Student: How does a small helical binder hold a surface where leucines lie among arginines, glutamates and exposed loop backbone?

Tutor: It has to cover the nonpolar parts while giving charged and polar groups suitable partners. That is the problem on this bacterial protein-tyrosine-phosphatase. Every structure and outcome we discuss comes from computational prediction, with no laboratory measurement behind it.

Student: The target's sequence is: MSEKQIKVLMVCAGNICRSPMAEGIFRKMVEEANLSDRITVDSAGTGAWHVGEPAHRGTLDVLERNGINYEGRSRQITRDDLDDFDYVLAMDRENLSYILRAARGASAEIRLFLSYANEAERVKQTEVPDPYYDNTFDRVYNLVYQGSAALLEHIRQAHDL

The starting minibinder, of 63 residues, is: HLSEKERVERKIDEVVEMIDELLFLIKKAKKAGDEEMTEMVREENDKYIRLWEKYMEQLRALQ

Predicted complex (target, then binder):
């Protein structure tokens, strides 16, 4: 019998910078922990204006420098995602507010992505800044790495992995 | 008479509205350059997000 998989959705505005970065980093951590048969990850955006586009070059570059190949394409979050995923994690408060408007009756745990790292005292921030206009991809990578590590620790404890 | 489920659902709706209002105030304070007010409203926004999480757990337990 197959084990129930734990499904994680990373959400930002355009799904080209922050959420693909979080997806890539978290997927690599899951693979290194030998948990790929138990945990899966995807990403989506609250807006539709980049749908079908690859991740931003800045995101791809920082991931590649860290040994991560990312091949995803932007998509918009749907209401079905809120029931299909176990975790729906917003990069900032604007992304979170968008999701919460549709979330009544949803089964997913819906939180700020950095809340796990913040509660674990790994970071002071609760939001991932948007690197789209100021090219701060390396700084964002470091925050997302800490968020991904704390998230994996949380999931392992909550699900006995 | 409202069921327990319906009472929790109403609380969730009220909290979501407050979260949206506080987000607007965060943006306004940031635009004004008022760092102290920005942080105060962020802390209040965080309280309502945690309250939203609490009510969602209650709702799931009733389903």
């Amino acid at each position: 019998m197959s084990e129930k998989q734990i499904k994680v959705l990373m959400v930002c505005a355009g799904n080209i910078c922050r959420s693909p970065m979080a997806e890539g980093i978290f997927r690599k951590m899951v693979e290194e922990a030998n948990l790929s048969d138990r945990i899966t990850v995807d990403s989506a955006g609250t807006g539709a204006w980049h749908v079908g586009e690859p991740a931003h070059r800045g995101t791809l570059d920082v991931l590649e420098r860290n040994g991560i190949n990312y091949e995803g394409r932007s998509r918009q979050i749907t209401r079905d995602d809120l029931d299909d995923f176990d975790y729906v994690l917003a990069m900032d408060r604007e992304n979170l507010s968008y999701i919460l408007r549709a979330a009544r009756g949803a089964s997913a745990e819906i939180r700020l992505f950095l809340s796990y790292a913040n509660e674990a005292e790994r970071v002071k921030q609760t939001e991932v800044p948007d690197p789209y206009y100021d090219n701060t991809f390396d700084r964002v990578y470091n925050l997302v790495y800490q968020g991904s590590a704390a998230l994996l620790e949380h999931i392992r404890q909550a699900h006995d992995l | 008479h409202l069921s327990e489920k319906e009472r929790v659902e109403r609380k969730i709706d009220e909290v979501v509205e407050m979260i949206d209002e506080l987000l607007f105030l965060i943006k306004k304070a940031k635009k004004a350059g008022d760092e102290e007010m920005t942080e105060m409203v962020r802390e209040e926004n965080d309280k309502y997000i945690r309250l939203w999480e609490k009510y969602m757990e209650q709702l799931r337990a009733l389903q």

The first mutant combines V16W, K27H and R60L. The binder's Val16 rests on the target's Leu100 and Arg101, Lys27 pairs with target Glu94, and Arg60 grazes the loop at Ala106 to Ala108. Do these mutations damage binding?

Tutor: They do; predicted binding suffers badly, and no reliable pose emerges. Tryptophan may crowd the valine's space, and mostly neutral histidine is a poor salt-bridge partner, but their effects can't be separated.

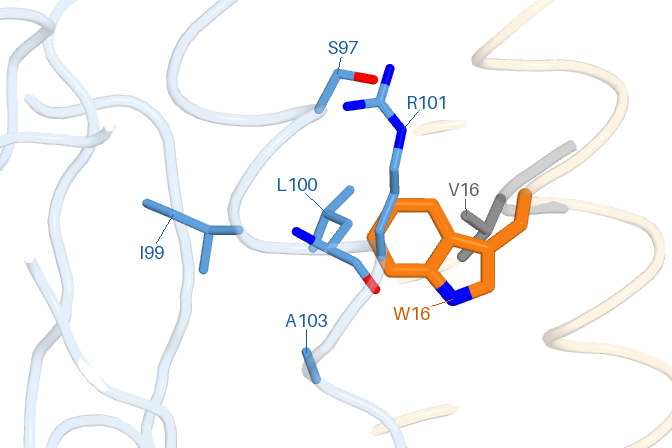
V16W laid onto the earlier pose near target Leu100 and Arg101, with the old side chain gray, the new one orange and target residues blue. Each close-up shows one of several predicted models, with close polar atoms joined by dashes; the description keeps to bonds found in a majority of the models.

Student: Back on the starting design, Ile19 touches target Leu100, while Arg42 lies against target Arg93 and Asp46 salt-bridges to it. Do I19W, R42W and D46Q improve complementarity?

Tutor: No, modelled binding is far worse, with no dependable placement. Two bulky rings arrive as a negative charge leaves, and any of these could be responsible.

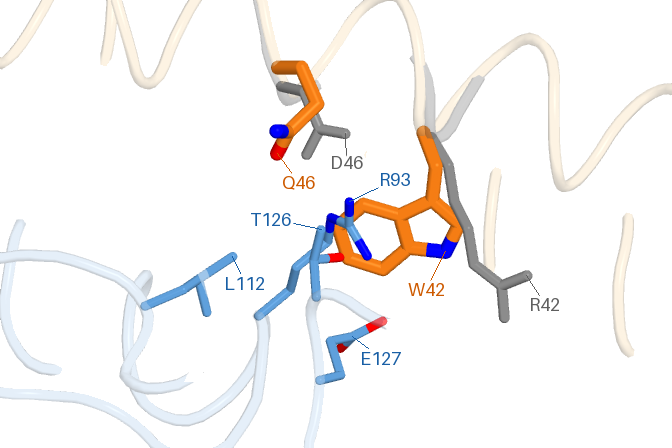
R42W and D46Q laid onto the earlier pose near target Arg93 and Glu127.

Student: Is I19Q alone, replacing that isoleucine against target Leu100, a weaker or stronger partner?

Tutor: Much weaker, the prediction suggests, and the pose becomes uncertain. Glutamine's amide needs hydrogen bonds that a leucine side chain cannot offer, so this position probably prefers something nonpolar.

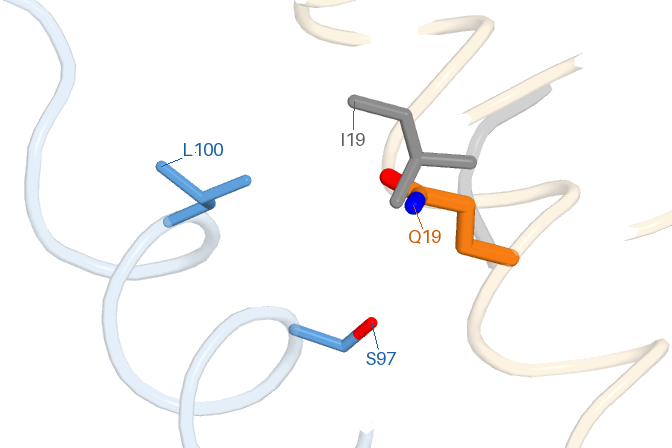
I19Q beside target Ser97 and Leu100.

Student: Asp13 pairs with target Arg104, while Asn45 and Asp46 both engage target Arg93. Do D13E, N45G and D46E help or hurt?

Tutor: They are predicted to hurt greatly, leaving no trustworthy complex. Both acids keep their charge, but extra length may misplace it, and glycine can loosen the second helix.

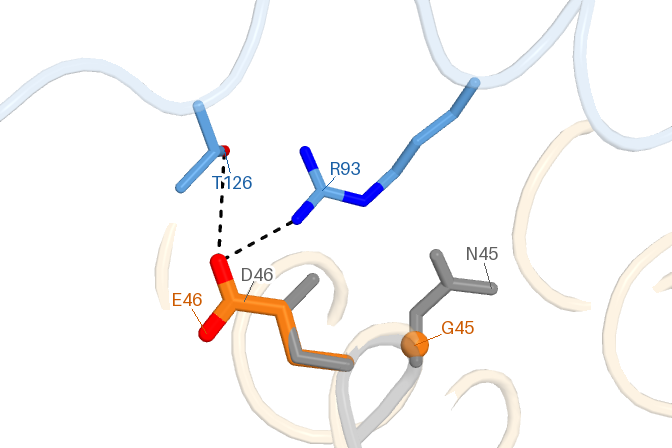
D46E and N45G near target Arg93 and Thr126.

Student: Do V16W and R60E damage binding? Again, Val16 meets target Leu100 and Arg101, and Arg60 skims the loop.

Tutor: They do; computed binding falls steeply, without a convincing pose. Both mutants carrying Trp16 fare alike, which suggests crowding, though both also lose Arg60. The starting design remains the best so far.

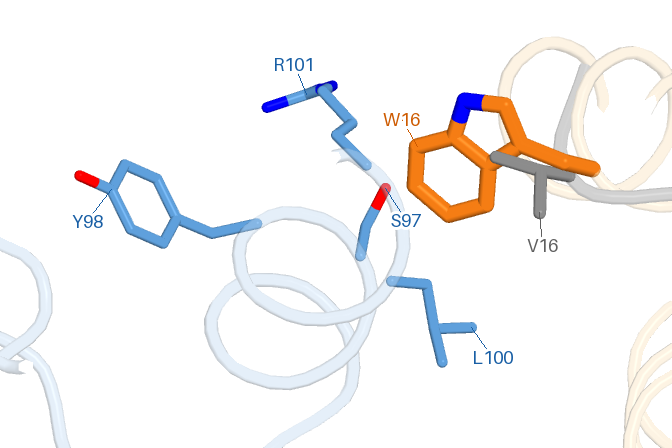
V16W laid onto the earlier pose near target Ser97, Leu100 and Arg101.

Student: The binder's Arg42 presses against target Arg93 despite their like charges. Does R42K improve the fit?

Tutor: Yes, predicted binding improves, making this the best design so far. Lysine is still positive and still touches Arg93, so the contacts don't explain the gain. Perhaps its smaller head group is easier to accommodate.

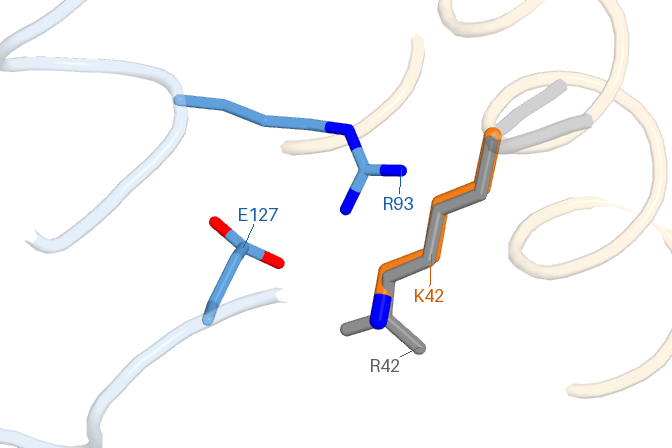
R42K beside target Arg93 and Glu127.

Student: Keeping Lys42, is K28A a weaker or stronger partner? Lys28 has no lasting contact with the target.

Tutor: Apparently neither, as modelled. Alanine makes no steady contact either, and it suits a helix, so little seems at stake. The mutation isn't kept.

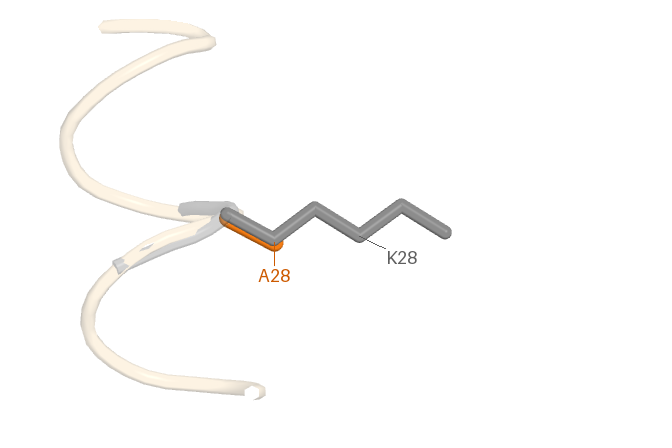
K28A, with no target residue close enough to draw.

Student: Glu9 pairs with target Arg104, Leu23 lies across target Arg93 and Glu94, and Met56 brushes target Ala103 and Ala106. Do E9D, L23A and M56L help or hurt?

Tutor: They hurt predicted binding and are dropped. Asp9 keeps the salt bridge, Leu56 grazes target Gly105, and Ala23 hardly reaches its neighbours. Binder Ile19 gains contact with target Ser97, and binder Lys30 with target Glu127, without making up the loss. Reduced packing at 23 is a plausible cause, though not an isolated one.

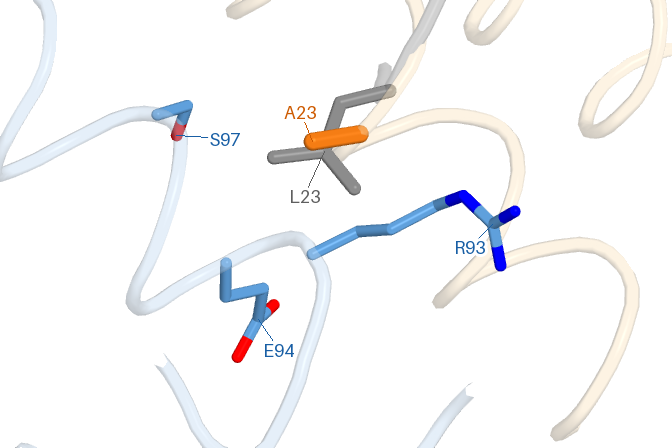
L23A beside target Arg93, Glu94 and Ser97.

Student: Asn45 hydrogen-bonds to target Arg93. Does N45R damage binding?

Tutor: It does, severely, in the prediction, and no reliable pose remains. A likely reason is that another positive charge arrives beside Arg93, where the binder already has Lys42.

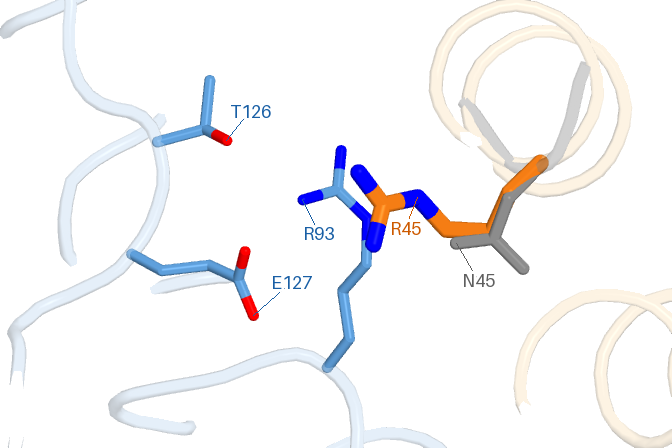
N45R laid onto the earlier pose near target Arg93, Thr126 and Glu127.

Student: Do N45K and D46N improve complementarity? They replace the hydrogen-bonding asparagine and salt-bridging aspartate facing target Arg93.

Tutor: No, computed binding is far worse, and the placement is doubtful. Adding a positive charge while removing a negative one probably makes this patch repel the arginine.

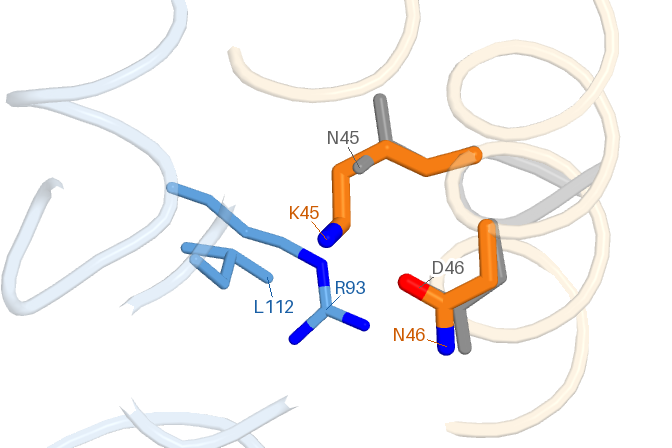
N45K and D46N laid onto the earlier pose near target Arg93 and Leu112.

Student: Asp13 forms a salt bridge with target Arg104. Is D13F a weaker or stronger partner?

Tutor: Weaker, it appears from the model. Phenylalanine finds no steady contact, and binder Glu9 stops packing against Arg104. Binder Glu53 gains a salt bridge with target Arg111, but that evidently doesn't compensate. Asp13 may help hold Arg104 in place, and it stays.

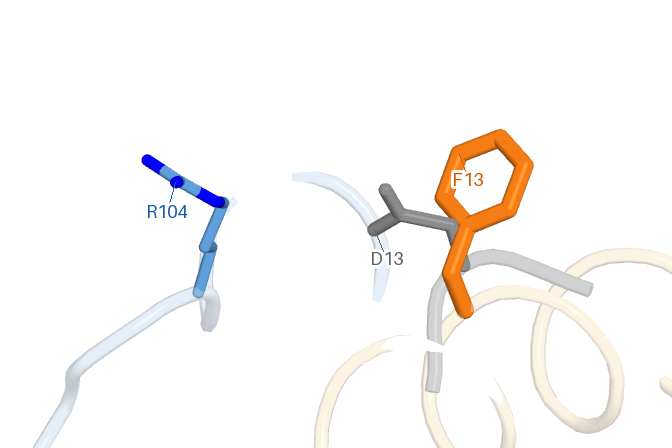
D13F near target Arg104.

Student: Does N45F help or hurt? It replaces the asparagine that hydrogen-bonds to target Arg93.

Tutor: It helps predicted binding, and joins Lys42 in the best design so far. The ring packs against Arg93, and binder Ile12 now touches target Arg104. An aromatic face can lie along an arginine without repelling it, which may be worth more than the hydrogen bond.

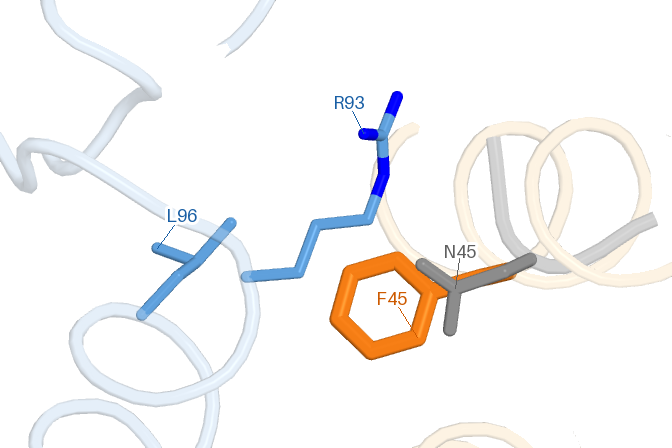
N45F beside target Arg93 and Leu96.

Student: Asp46 pairs with target Arg93, and Trp52 covers target Leu100 and Ile110. Do D46G and W52I damage binding?

Tutor: They do; modelled binding suffers greatly, with no credible pose, so both are discarded. The mutant gives up a salt bridge and a broad nonpolar surface, and glycine may weaken the helix. Either mutation could suffice.

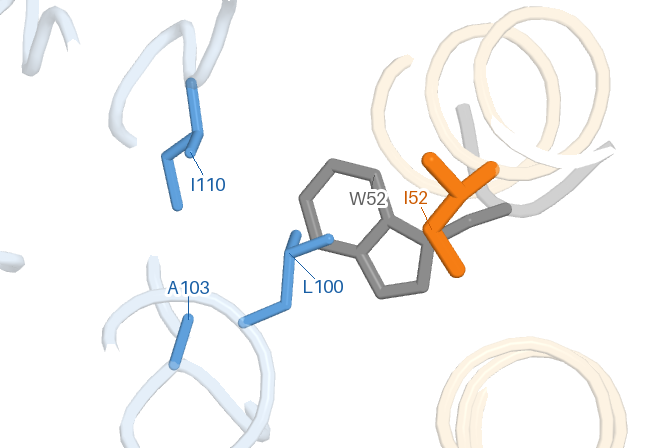
W52I near target Leu100, Ala103 and Ile110.

Student: Ile19 now only grazes target Ser97 and Leu100, while Ile49 sits on target Leu96. Do I19V and I49Y improve complementarity?

Tutor: Yes, predicted binding improves, and both carry forward. Val19 packs against Ser97. Tyr49 keeps Leu96, reaches target Arg111 and hydrogen-bonds to the backbone of target Ile110, while binder Phe45 gains contact with Leu96. Tyrosine's ring and hydroxyl seem suited to this partly polar spot, but the credit belongs to the pair.

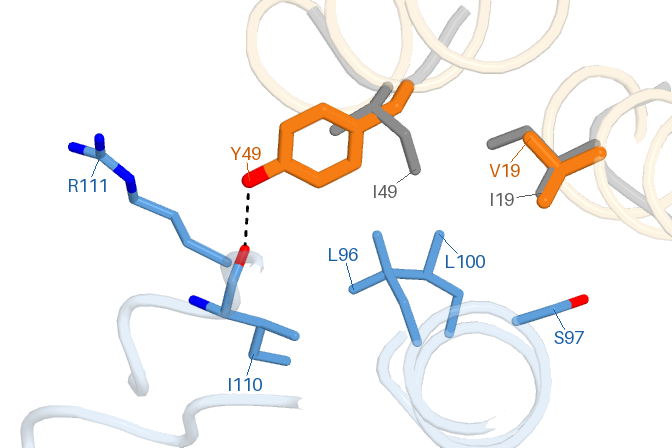
I49Y and I19V among target Leu96, Ser97, Leu100, Ile110 and Arg111.

Student: Lys47 has no steady target contact, Glu53 skims target Arg111, and Met56 brushes target Ala103, Gly105 and Ala106. Is the mutant with K47R, E53T and M56Q a weaker or stronger partner?

Tutor: Stronger, as computed, and all three enter the best design so far. Arg47 and Thr53 make no lasting contact. Gln56 hydrogen-bonds to the backbone of Ala103 and Gly105 and packs against target Arg104. An amide can satisfy exposed backbone better than methionine, a likely explanation that no single mutation confirms.

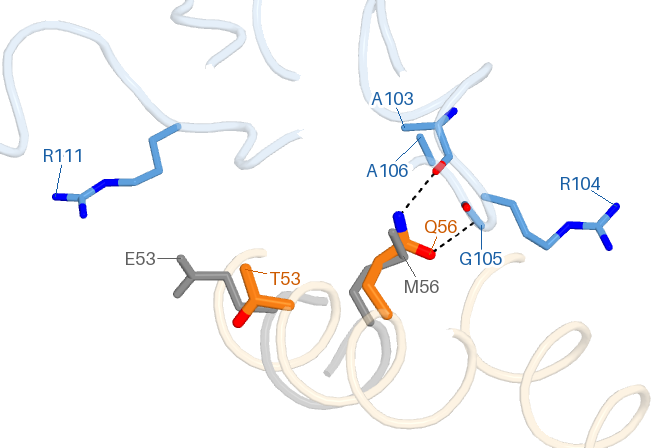
M56Q and E53T near target Ala103, Arg104, Gly105 and Arg111.

Student: Glu9 and Asp13 both pair with target Arg104, and Phe45 spans target Arg93, Leu96 and Ser97. Do E9R, D13N and F45L help or hurt?

Tutor: They hurt enormously in the prediction, which settles on no dependable pose. Arg104 would lose its acidic partners and face a like charge, while leucine lacks the flat ring. Their shares are unknown.

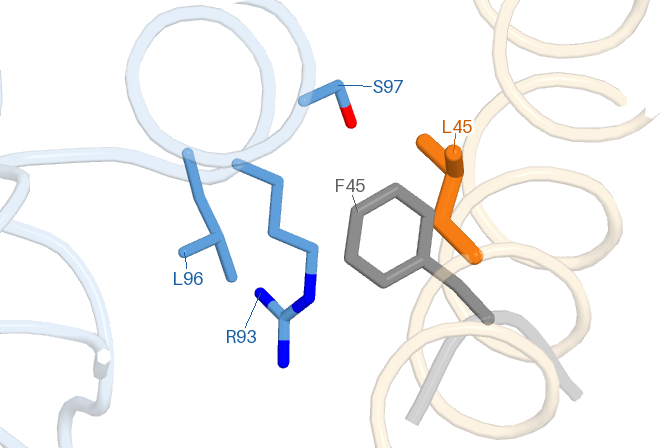
F45L near target Arg93, Leu96 and Ser97.

Student: Do E9L and V16A damage binding? Glu9 both packs and pairs with target Arg104, and Val16 rests on target Leu100 and Arg101.

Tutor: They do; expected binding suffers, and neither is kept. Leu9 touches Arg104 but cannot form a salt bridge, Ala16 scarcely reaches Leu100, and binder Trp52 loses target Ile110. Lost charge pairing and looser packing may both contribute.

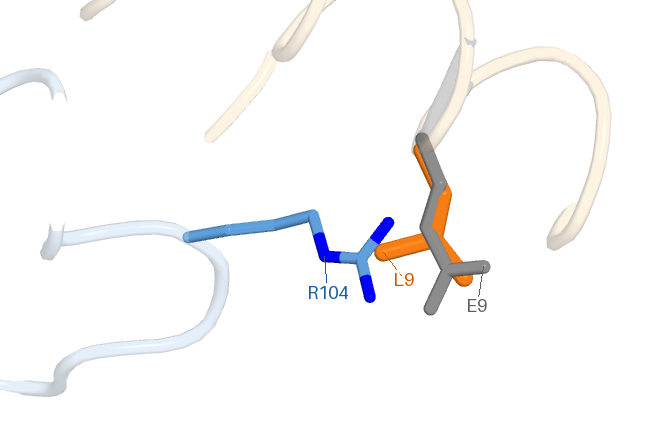
E9L beside target Arg104.

Student: Which design is best overall?

Tutor: The one carrying I19V, R42K, N45F, K47R, I49Y, E53T and M56Q. Its predicted binding is far better than the starting design's, and its interface is modelled with confidence.

Its sequence is: HLSEKERVERKIDEVVEMVDELLFLIKKAKKAGDEEMTEMVKEEFDRYYRLWTKYQEQLRALQ

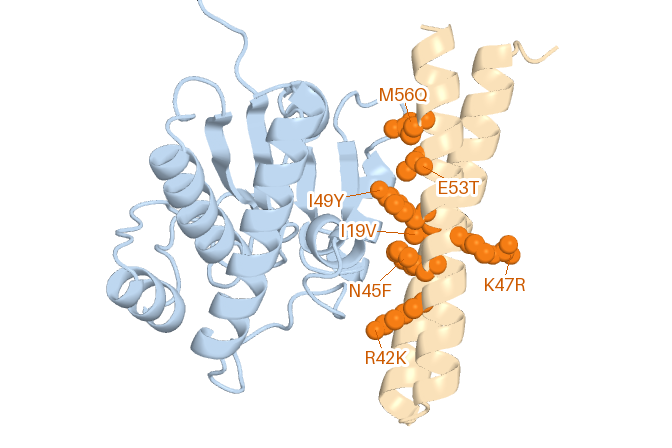
The final complex, with the target pale blue, the binder pale orange and side chains that differ from the start as orange spheres.

Student: So what does this target want from a binder?

Tutor: The predictions favor a nonpolar centre edged with matched charges. On the binder's first helix, Val16, Val19 and Leu23 supply moderately sized side chains along the target helix from Arg93 to Arg101. On the second, aromatic Phe45, Tyr49 and Trp52 cover the target's Arg93, Leu96, Leu100 and Ile110.

Around them, the favored design places acids at 9 and 13 for target Arg104, at 20 for Arg101 and at 46 for Arg93. Binder Lys27 pairs with target Glu94, and Lys42 with target Glu127. Binder Tyr49, Gln56 and Arg60 offer hydrogen bonds to the target's backbone. Many of these roles rest on modelled contacts or combined mutations alone.

The clearest things the predictions warn against are glutamine at 19, arginine at 45 and phenylalanine in place of Asp13. With less certainty, they also disfavor tryptophan or alanine at 16, shrinking Leu23 or Trp52, and removing the acids that face the target's arginines.